Researcher: The target is a UPF0033 domain-containing protein from Cycloclasticus. Its site is a mostly helical surface that mixes hydrophobic and charged side chains, and the binder is a nanobody.

Target sequence: MKYDITLDAKGLNCPLPLLRLKQQLQKSSPGDIIKMLATDPASHLDVGVFIDKSNHQMLRHERDDDIQCFYIKVAD

Starting binder: QLQLVESGGGLVQAGGSMRLSCAASGTIDDYIVGWHRQAPGKQRELVAKIYRKYAYYDDSVKGRFTISRDNTKNTVYLQMNSLKVEDTAVYYCAAVESVMLEFEYWGQGTQVTVSS

Here is the predicted structure of the unmutated complex.
């Protein structure tokens, strides 16, 4: 899937992956697609909750072994 | 103010099964609801949490416990299978609106005792 920004949050545990995502969203432009990488097993729920309560969009979530990949579209 | 009441605890033999219920006084659709447990002399620990279609399990219970919810009853369940003596604890239901916050609303707890 095409994307504009890589956010590497591998090796970080709650709440750090979400804090990194919030920081990246603040400096991203509407329509940007962020590819976020995470290894914390709780990240699927945590990112899901955050995006569901925001105007941003979860385009895709993938898991390869212990690495999770989220594709997030920045809200207009 | 959300109120939570746990039920379903008791005495069970190792290898057995038990289902805990957490009844909420209002809608829980926008809450993260978690089951925690505290064994004697230990710190309270998160066992599992649920938000809508998302669930998370601690490694110590993965594959044995299942968290679920019934929106028509504002109730969250913890199905516990293949119980071990080390699962003995007081189990607490808790809820919070955001992953960035500590769990805010807590039930009084229900005792689960697993005998060998």

Modeller: Structures and outcomes here are all computed, not measured, and each effect comes from comparing predicted interfaces. Numbering runs sequentially along each chain, without an antibody scheme.

Researcher: The first design has threonine in place of Lys49 and glycine in place of Tyr51, both in CDR2. The lysine touches target Leu45 and forms a salt bridge with Asp46; the tyrosine lies against target Leu45, Val49, Asp52 and Lys53. How does binding compare with the start?

Modeller: It is predicted to be far worse, with no reliable placement on the target. Losing both long side chains probably removes too much contact, though their shares cannot be separated. The start remains the running best.

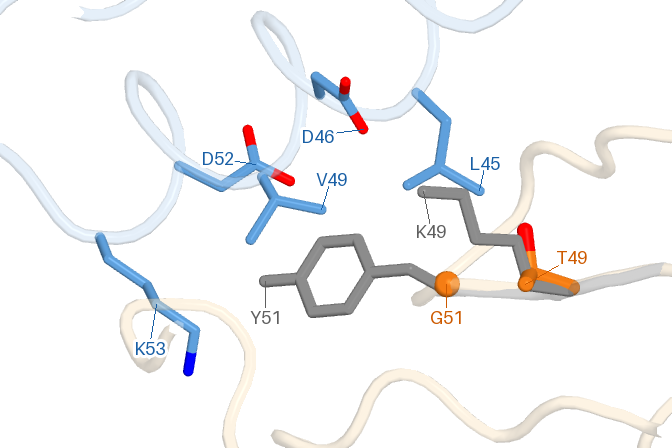
Threonine at 49 and glycine at 51 are overlaid on the earlier pose, with old side chains gray, new ones orange, and target Leu45, Asp46, Val49, Asp52 and Lys53 blue. Dashes in these pictures mark polar contacts in a single prediction; the discussion ignores those that don't recur across predictions.

Researcher: Take arginine in place of that same Lys49, with glycine in place of CDR2's Arg52, which pairs with target Asp52. Does this bind more tightly?

Modeller: No, predicted binding is far weaker, and no dependable pose emerges. Arginine keeps the charge at 49, so its bulkier tip, the missing charge at 52 or a looser loop could be responsible.

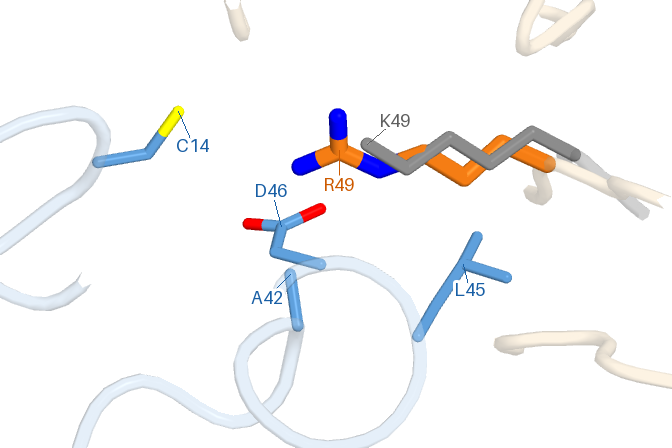
Arginine in place of Lys49 is shown with target Cys14, Ala42, Leu45 and Asp46.

Researcher: Now put lysine in place of Arg52, and glutamine in place of CDR3's Glu97, which has a backbone hydrogen bond with target Lys53. Does binding rise?

Modeller: Yes, predicted binding rises, and this becomes the running best. Lys52 keeps the salt bridge to target Asp52 and also rests against it, Gln97 keeps the backbone bond, and binder Tyr51 gains a hydrogen bond to Asp52. Lysine may let CDR2 fit more closely around that aspartate.

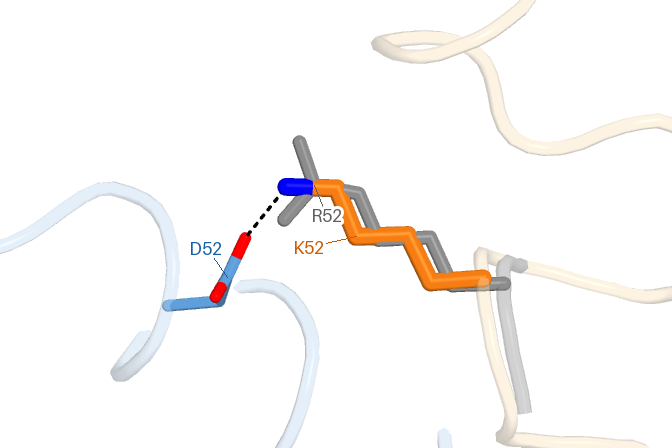
Lysine in place of Arg52 is shown with target Asp52.

Researcher: How does the binder compare with phenylalanine in place of Tyr51, that hydrogen bond's donor, and valine in place of CDR3's Met100, which touches target Pro15, Leu18 and Leu19?

Modeller: It is expected to bind worse. Phe51 keeps the ring contacts without the hydrogen bond, Val100 only grazes target Leu18, and binder Asp30 sits near the like-charged target Asp52. Either swap could account for the drop.

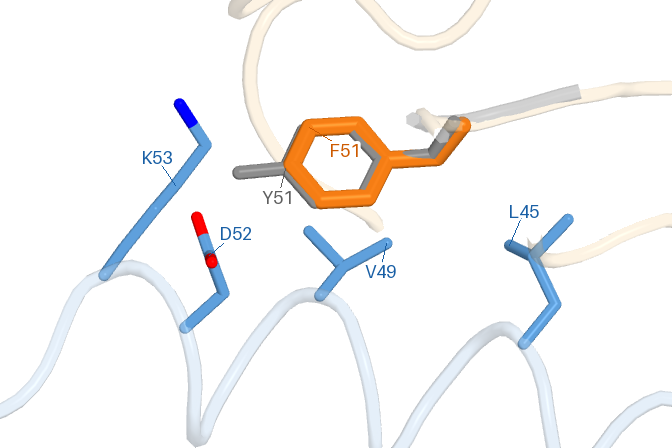
Phenylalanine in place of Tyr51 appears with target Leu45, Val49, Asp52 and Lys53.

Researcher: Consider phenylalanine in place of Met100, with threonine in place of CDR2's Ala55, which just brushes target Leu45. Is binding tighter?

Modeller: Yes, it is modelled as tighter, and both swaps carry forward. Thr55 remains marginal, while Phe100 meets target Leu18, Leu19 and Phe50, giving up Pro15. An aromatic ring plausibly fills this hydrophobic patch better, although the swaps are not separated.

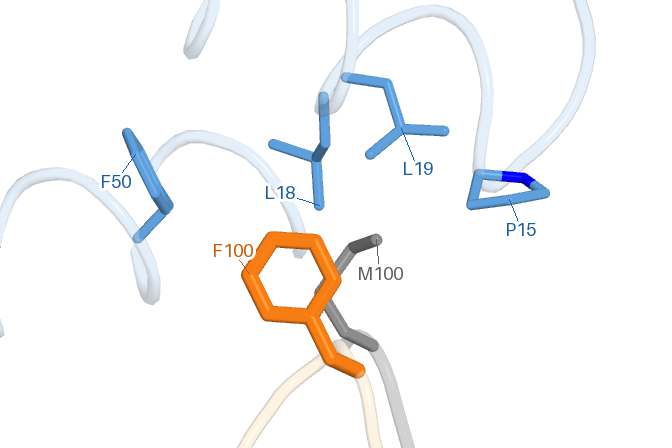
Phenylalanine in place of Met100 appears with target Pro15, Leu18, Leu19 and Phe50.

Researcher: CDR1's Asp30 has a backbone hydrogen bond with target Lys53. Does binding rise with arginine in its place, plus phenylalanine in place of Tyr51?

Modeller: No, predicted binding falls. Arg30 keeps the backbone bond and pairs with target Asp52, but brings positive charge near Lys53. Phe51 again lacks the hydrogen bond. Both designs missing that hydroxyl fare worse, which suggests it matters, though neither isolates it.

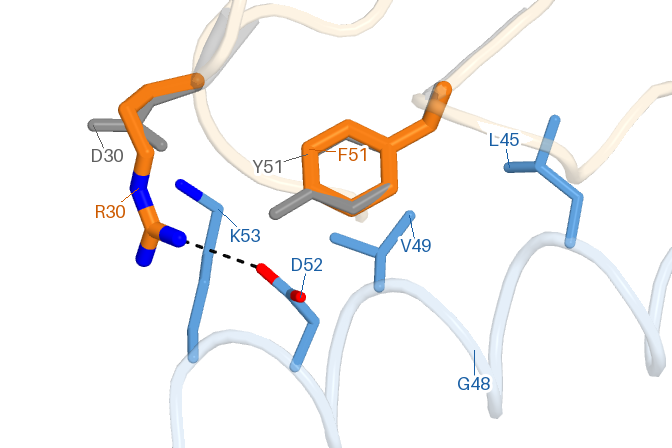
Arginine at 30 and phenylalanine at 51 are shown with target Leu45, Val49, Asp52 and Lys53.

Researcher: CDR2's Tyr56 rests on target Pro41 and Ala42. How does leucine in its place compare?

Modeller: It is predicted to bind comparably, so tyrosine stays. Leucine covers the same residues, suggesting a ring is optional here. The salt bridge from binder Lys49 to target Asp46 disappears without evident cost.

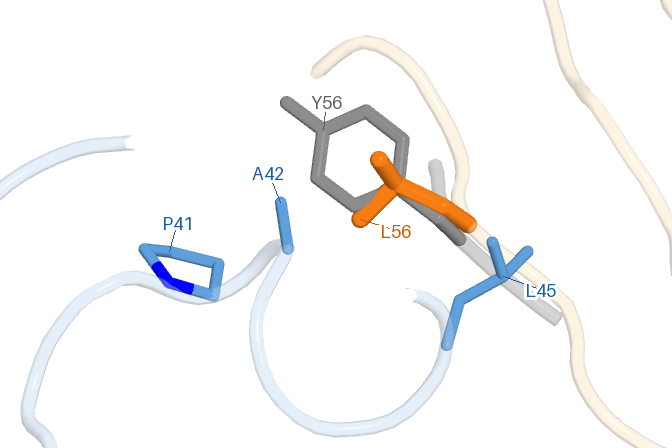
Leucine in place of Tyr56 is shown with target Pro41, Ala42 and Leu45.

Researcher: Nearby, binder Tyr54 covers target His44, Leu45 and Gly48. Does serine in its place bind more tightly?

Modeller: No, computed binding is weaker. Serine reaches only Leu45, and an added contact between binder Tyr51 and that leucine does not compensate. Glycine leaves an open spot on the target helix, which a broad ring probably covers better.

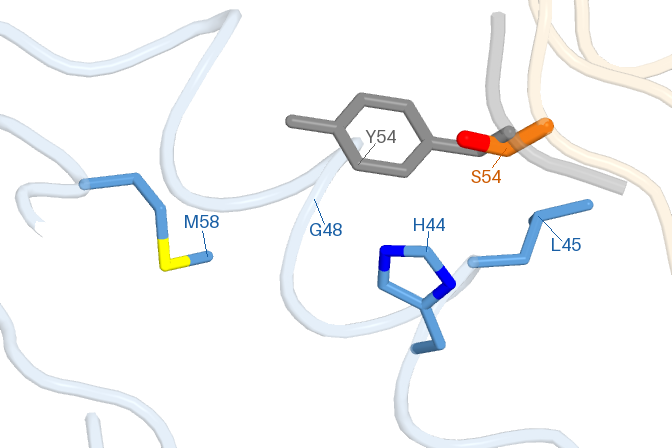
Serine in place of Tyr54 appears with target His44, Leu45, Gly48 and Met58.

Researcher: In the running best, Tyr51 touches target Val49, Asp52 and Lys53 and hydrogen bonds to the aspartate. Does binding rise with histidine in its place?

Modeller: No, it falls steeply in the prediction, leaving no trustworthy pose to inspect. The shorter, more polar ring presumably cannot reproduce tyrosine's packing and reach.

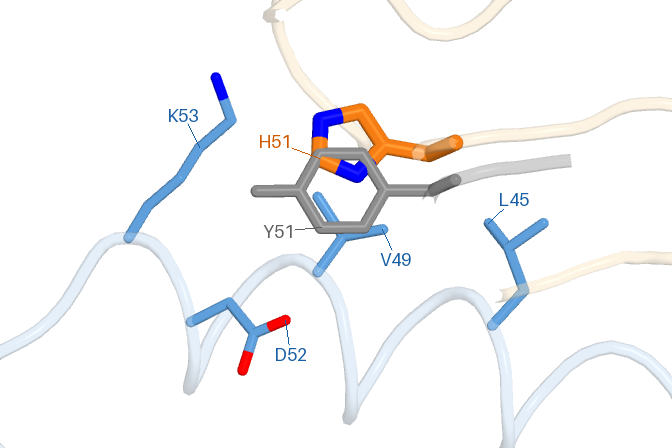
Histidine in place of Tyr51 is shown with target Leu45, Val49, Asp52 and Lys53.

Researcher: How does the binder fare with glutamate in place of Lys49, which lies on target Leu45 and pairs with Asp46?

Modeller: It is predicted to bind far worse, and its placement is uncertain. Since the Leu56 design tolerates losing that salt bridge, the likelier problem is repulsion from putting one carboxylate beside another.

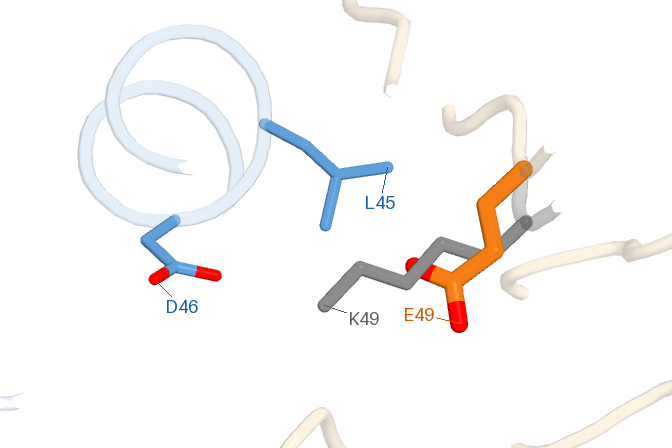
Glutamate in place of Lys49 is shown with target Leu45 and Asp46.

Researcher: Take glutamate in place of Asp30, beside target Lys53, and phenylalanine in place of Tyr56, over target Pro41 and Ala42. Is binding tighter?

Modeller: No, predicted binding is essentially unchanged, and neither swap is kept. Glu30 retains the backbone bond and adds a salt bridge to target Lys53, but approaches the negative Asp52. Phe56 keeps both contacts and adds target Leu45, so the hydroxyl there seems dispensable.

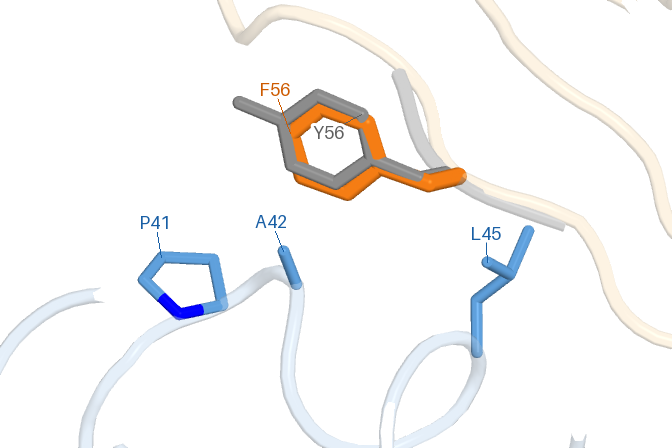
Phenylalanine in place of Tyr56 appears with target Pro41, Ala42 and Leu45.

Researcher: Does binding rise with tryptophan in place of Tyr51, the partner of target Asp52, and aspartate in place of CDR3's Glu104, which has no lasting target contact?

Modeller: No, predicted binding falls sharply. Trp51 still touches target Val49, Asp52 and Lys53 but loses the hydrogen bond, and binder Asp30 trades its backbone bond with Lys53 for a salt bridge. Asp104 stays out of the interface, making the bulky tryptophan the likelier, though unproven, cause.

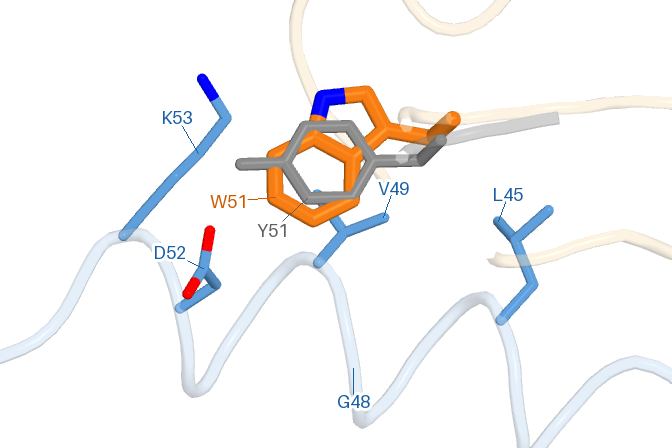
Tryptophan in place of Tyr51 appears with target Leu45, Gly48, Val49, Asp52 and Lys53.

Researcher: How does glutamate in place of Asp30, with its backbone bond to target Lys53, compare on its own?

Modeller: Modelled binding is comparable, so aspartate stays. The backbone bond persists, and the new attraction to target Lys53 may be offset by repulsion from Asp52.

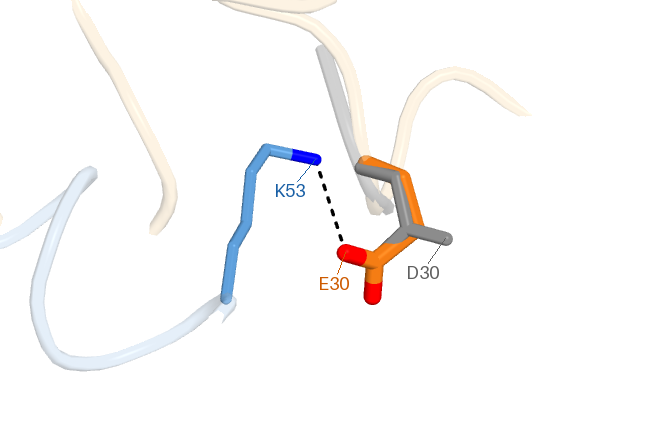
Glutamate in place of Asp30 is shown with target Lys53.

Researcher: CDR3's Leu101 has no consistent contact with the target. Does glycine in its place tighten binding?

Modeller: No, expected binding is about the same, and leucine stays. Glycine makes no stable contact either, so this side chain seems to contribute little.

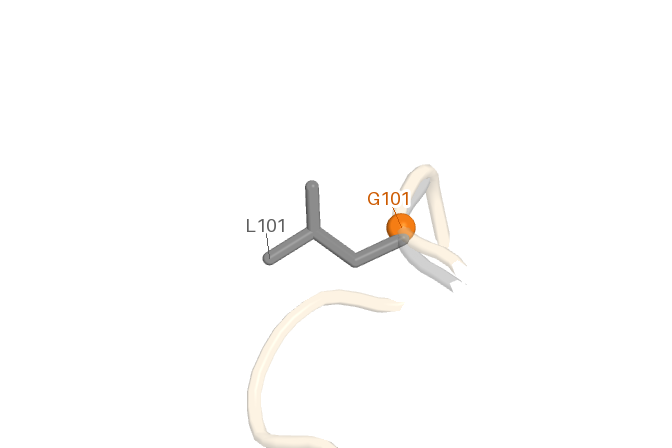
Glycine is shown in place of binder Leu101, with no target residue near enough to draw.

Researcher: CDR3's Val99 sits against target Leu18, Asp46 and Val49. Does binding rise with proline in its place?

Modeller: Yes, it rises in the prediction, giving a new running best. Proline touches the same residues, while CDR1's Ile32, already on target Val49, now also meets Leu45. Proline restricts the backbone and may hold the loop in a suitable shape, which the contacts alone cannot establish.

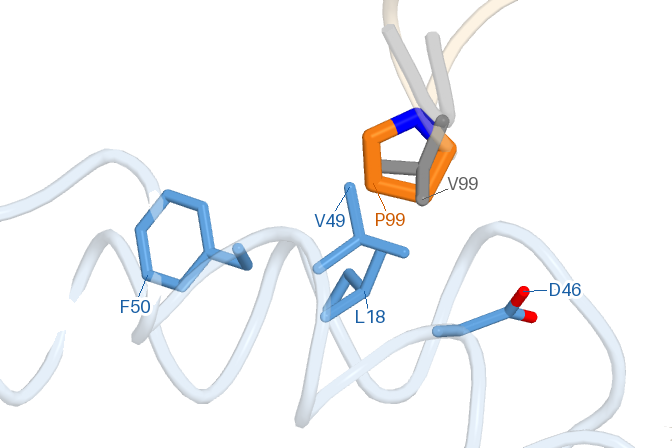
Proline in place of Val99 appears with target Leu18, Asp46, Val49 and Phe50.

Researcher: Binder Gln97 has a backbone bond with target Lys53. How does restoring glutamate in its place compare?

Modeller: It is predicted to bind comparably, so glutamine stays. The backbone bond forms with either residue. That points to Lys52 as the source of the earlier paired gain, although the binder has changed since.

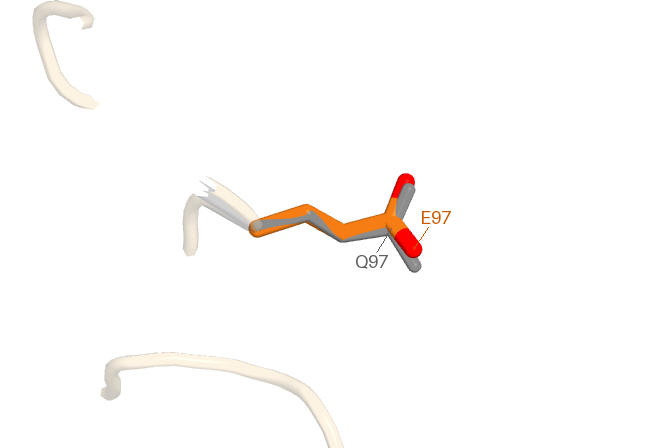
Glutamate is shown in place of binder Gln97, with no target residue drawn.

Researcher: Which design is best overall?

Modeller: The one carrying Lys52, Thr55, Gln97, Pro99 and Phe100. It is predicted to bind far better than the start, with a confidently modelled interface.

Its sequence: QLQLVESGGGLVQAGGSMRLSCAASGTIDDYIVGWHRQAPGKQRELVAKIYKKYTYYDDSVKGRFTISRDNTKNTVYLQMNSLKVEDTAVYYCAAVQSPFLEFEYWGQGTQVTVSS

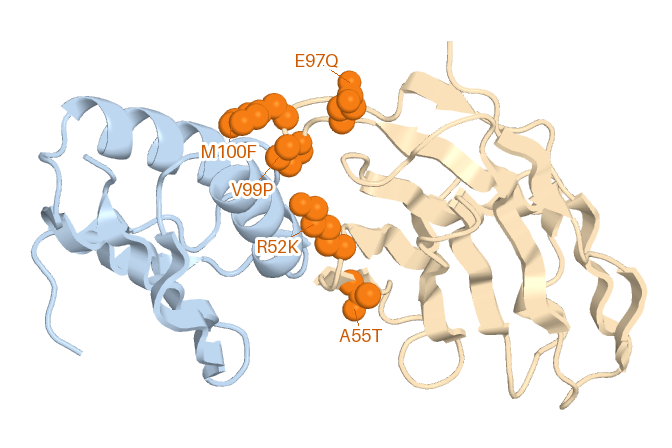
The whole complex shows the target in pale blue and the binder in pale orange, with side chains that differ from the start as orange spheres.

Researcher: What does this target want from a binder?

Modeller: The predictions favor hydrophobic cover on its helices, with positive charges facing its aspartates. In CDR2, that means Lys49 by target Asp46, Lys52 by target Asp52, Tyr51 supplying both ring and hydroxyl, and a broad side chain such as Tyr54 over target His44, Leu45 and Gly48. In CDR3, they favor proline at 99 and probably phenylalanine at 100, against target Leu18, Leu19 and Phe50. Binder Ile32 adds packing, though it is never varied.

Binder positions 30 and 97 make backbone bonds and tolerate conservative swaps, 56 accepts other sizeable hydrophobic residues, and 101 can lose its side chain. The predictions argue against a negative charge at 49, a small residue at 54, and replacing Tyr51, even with another aromatic ring.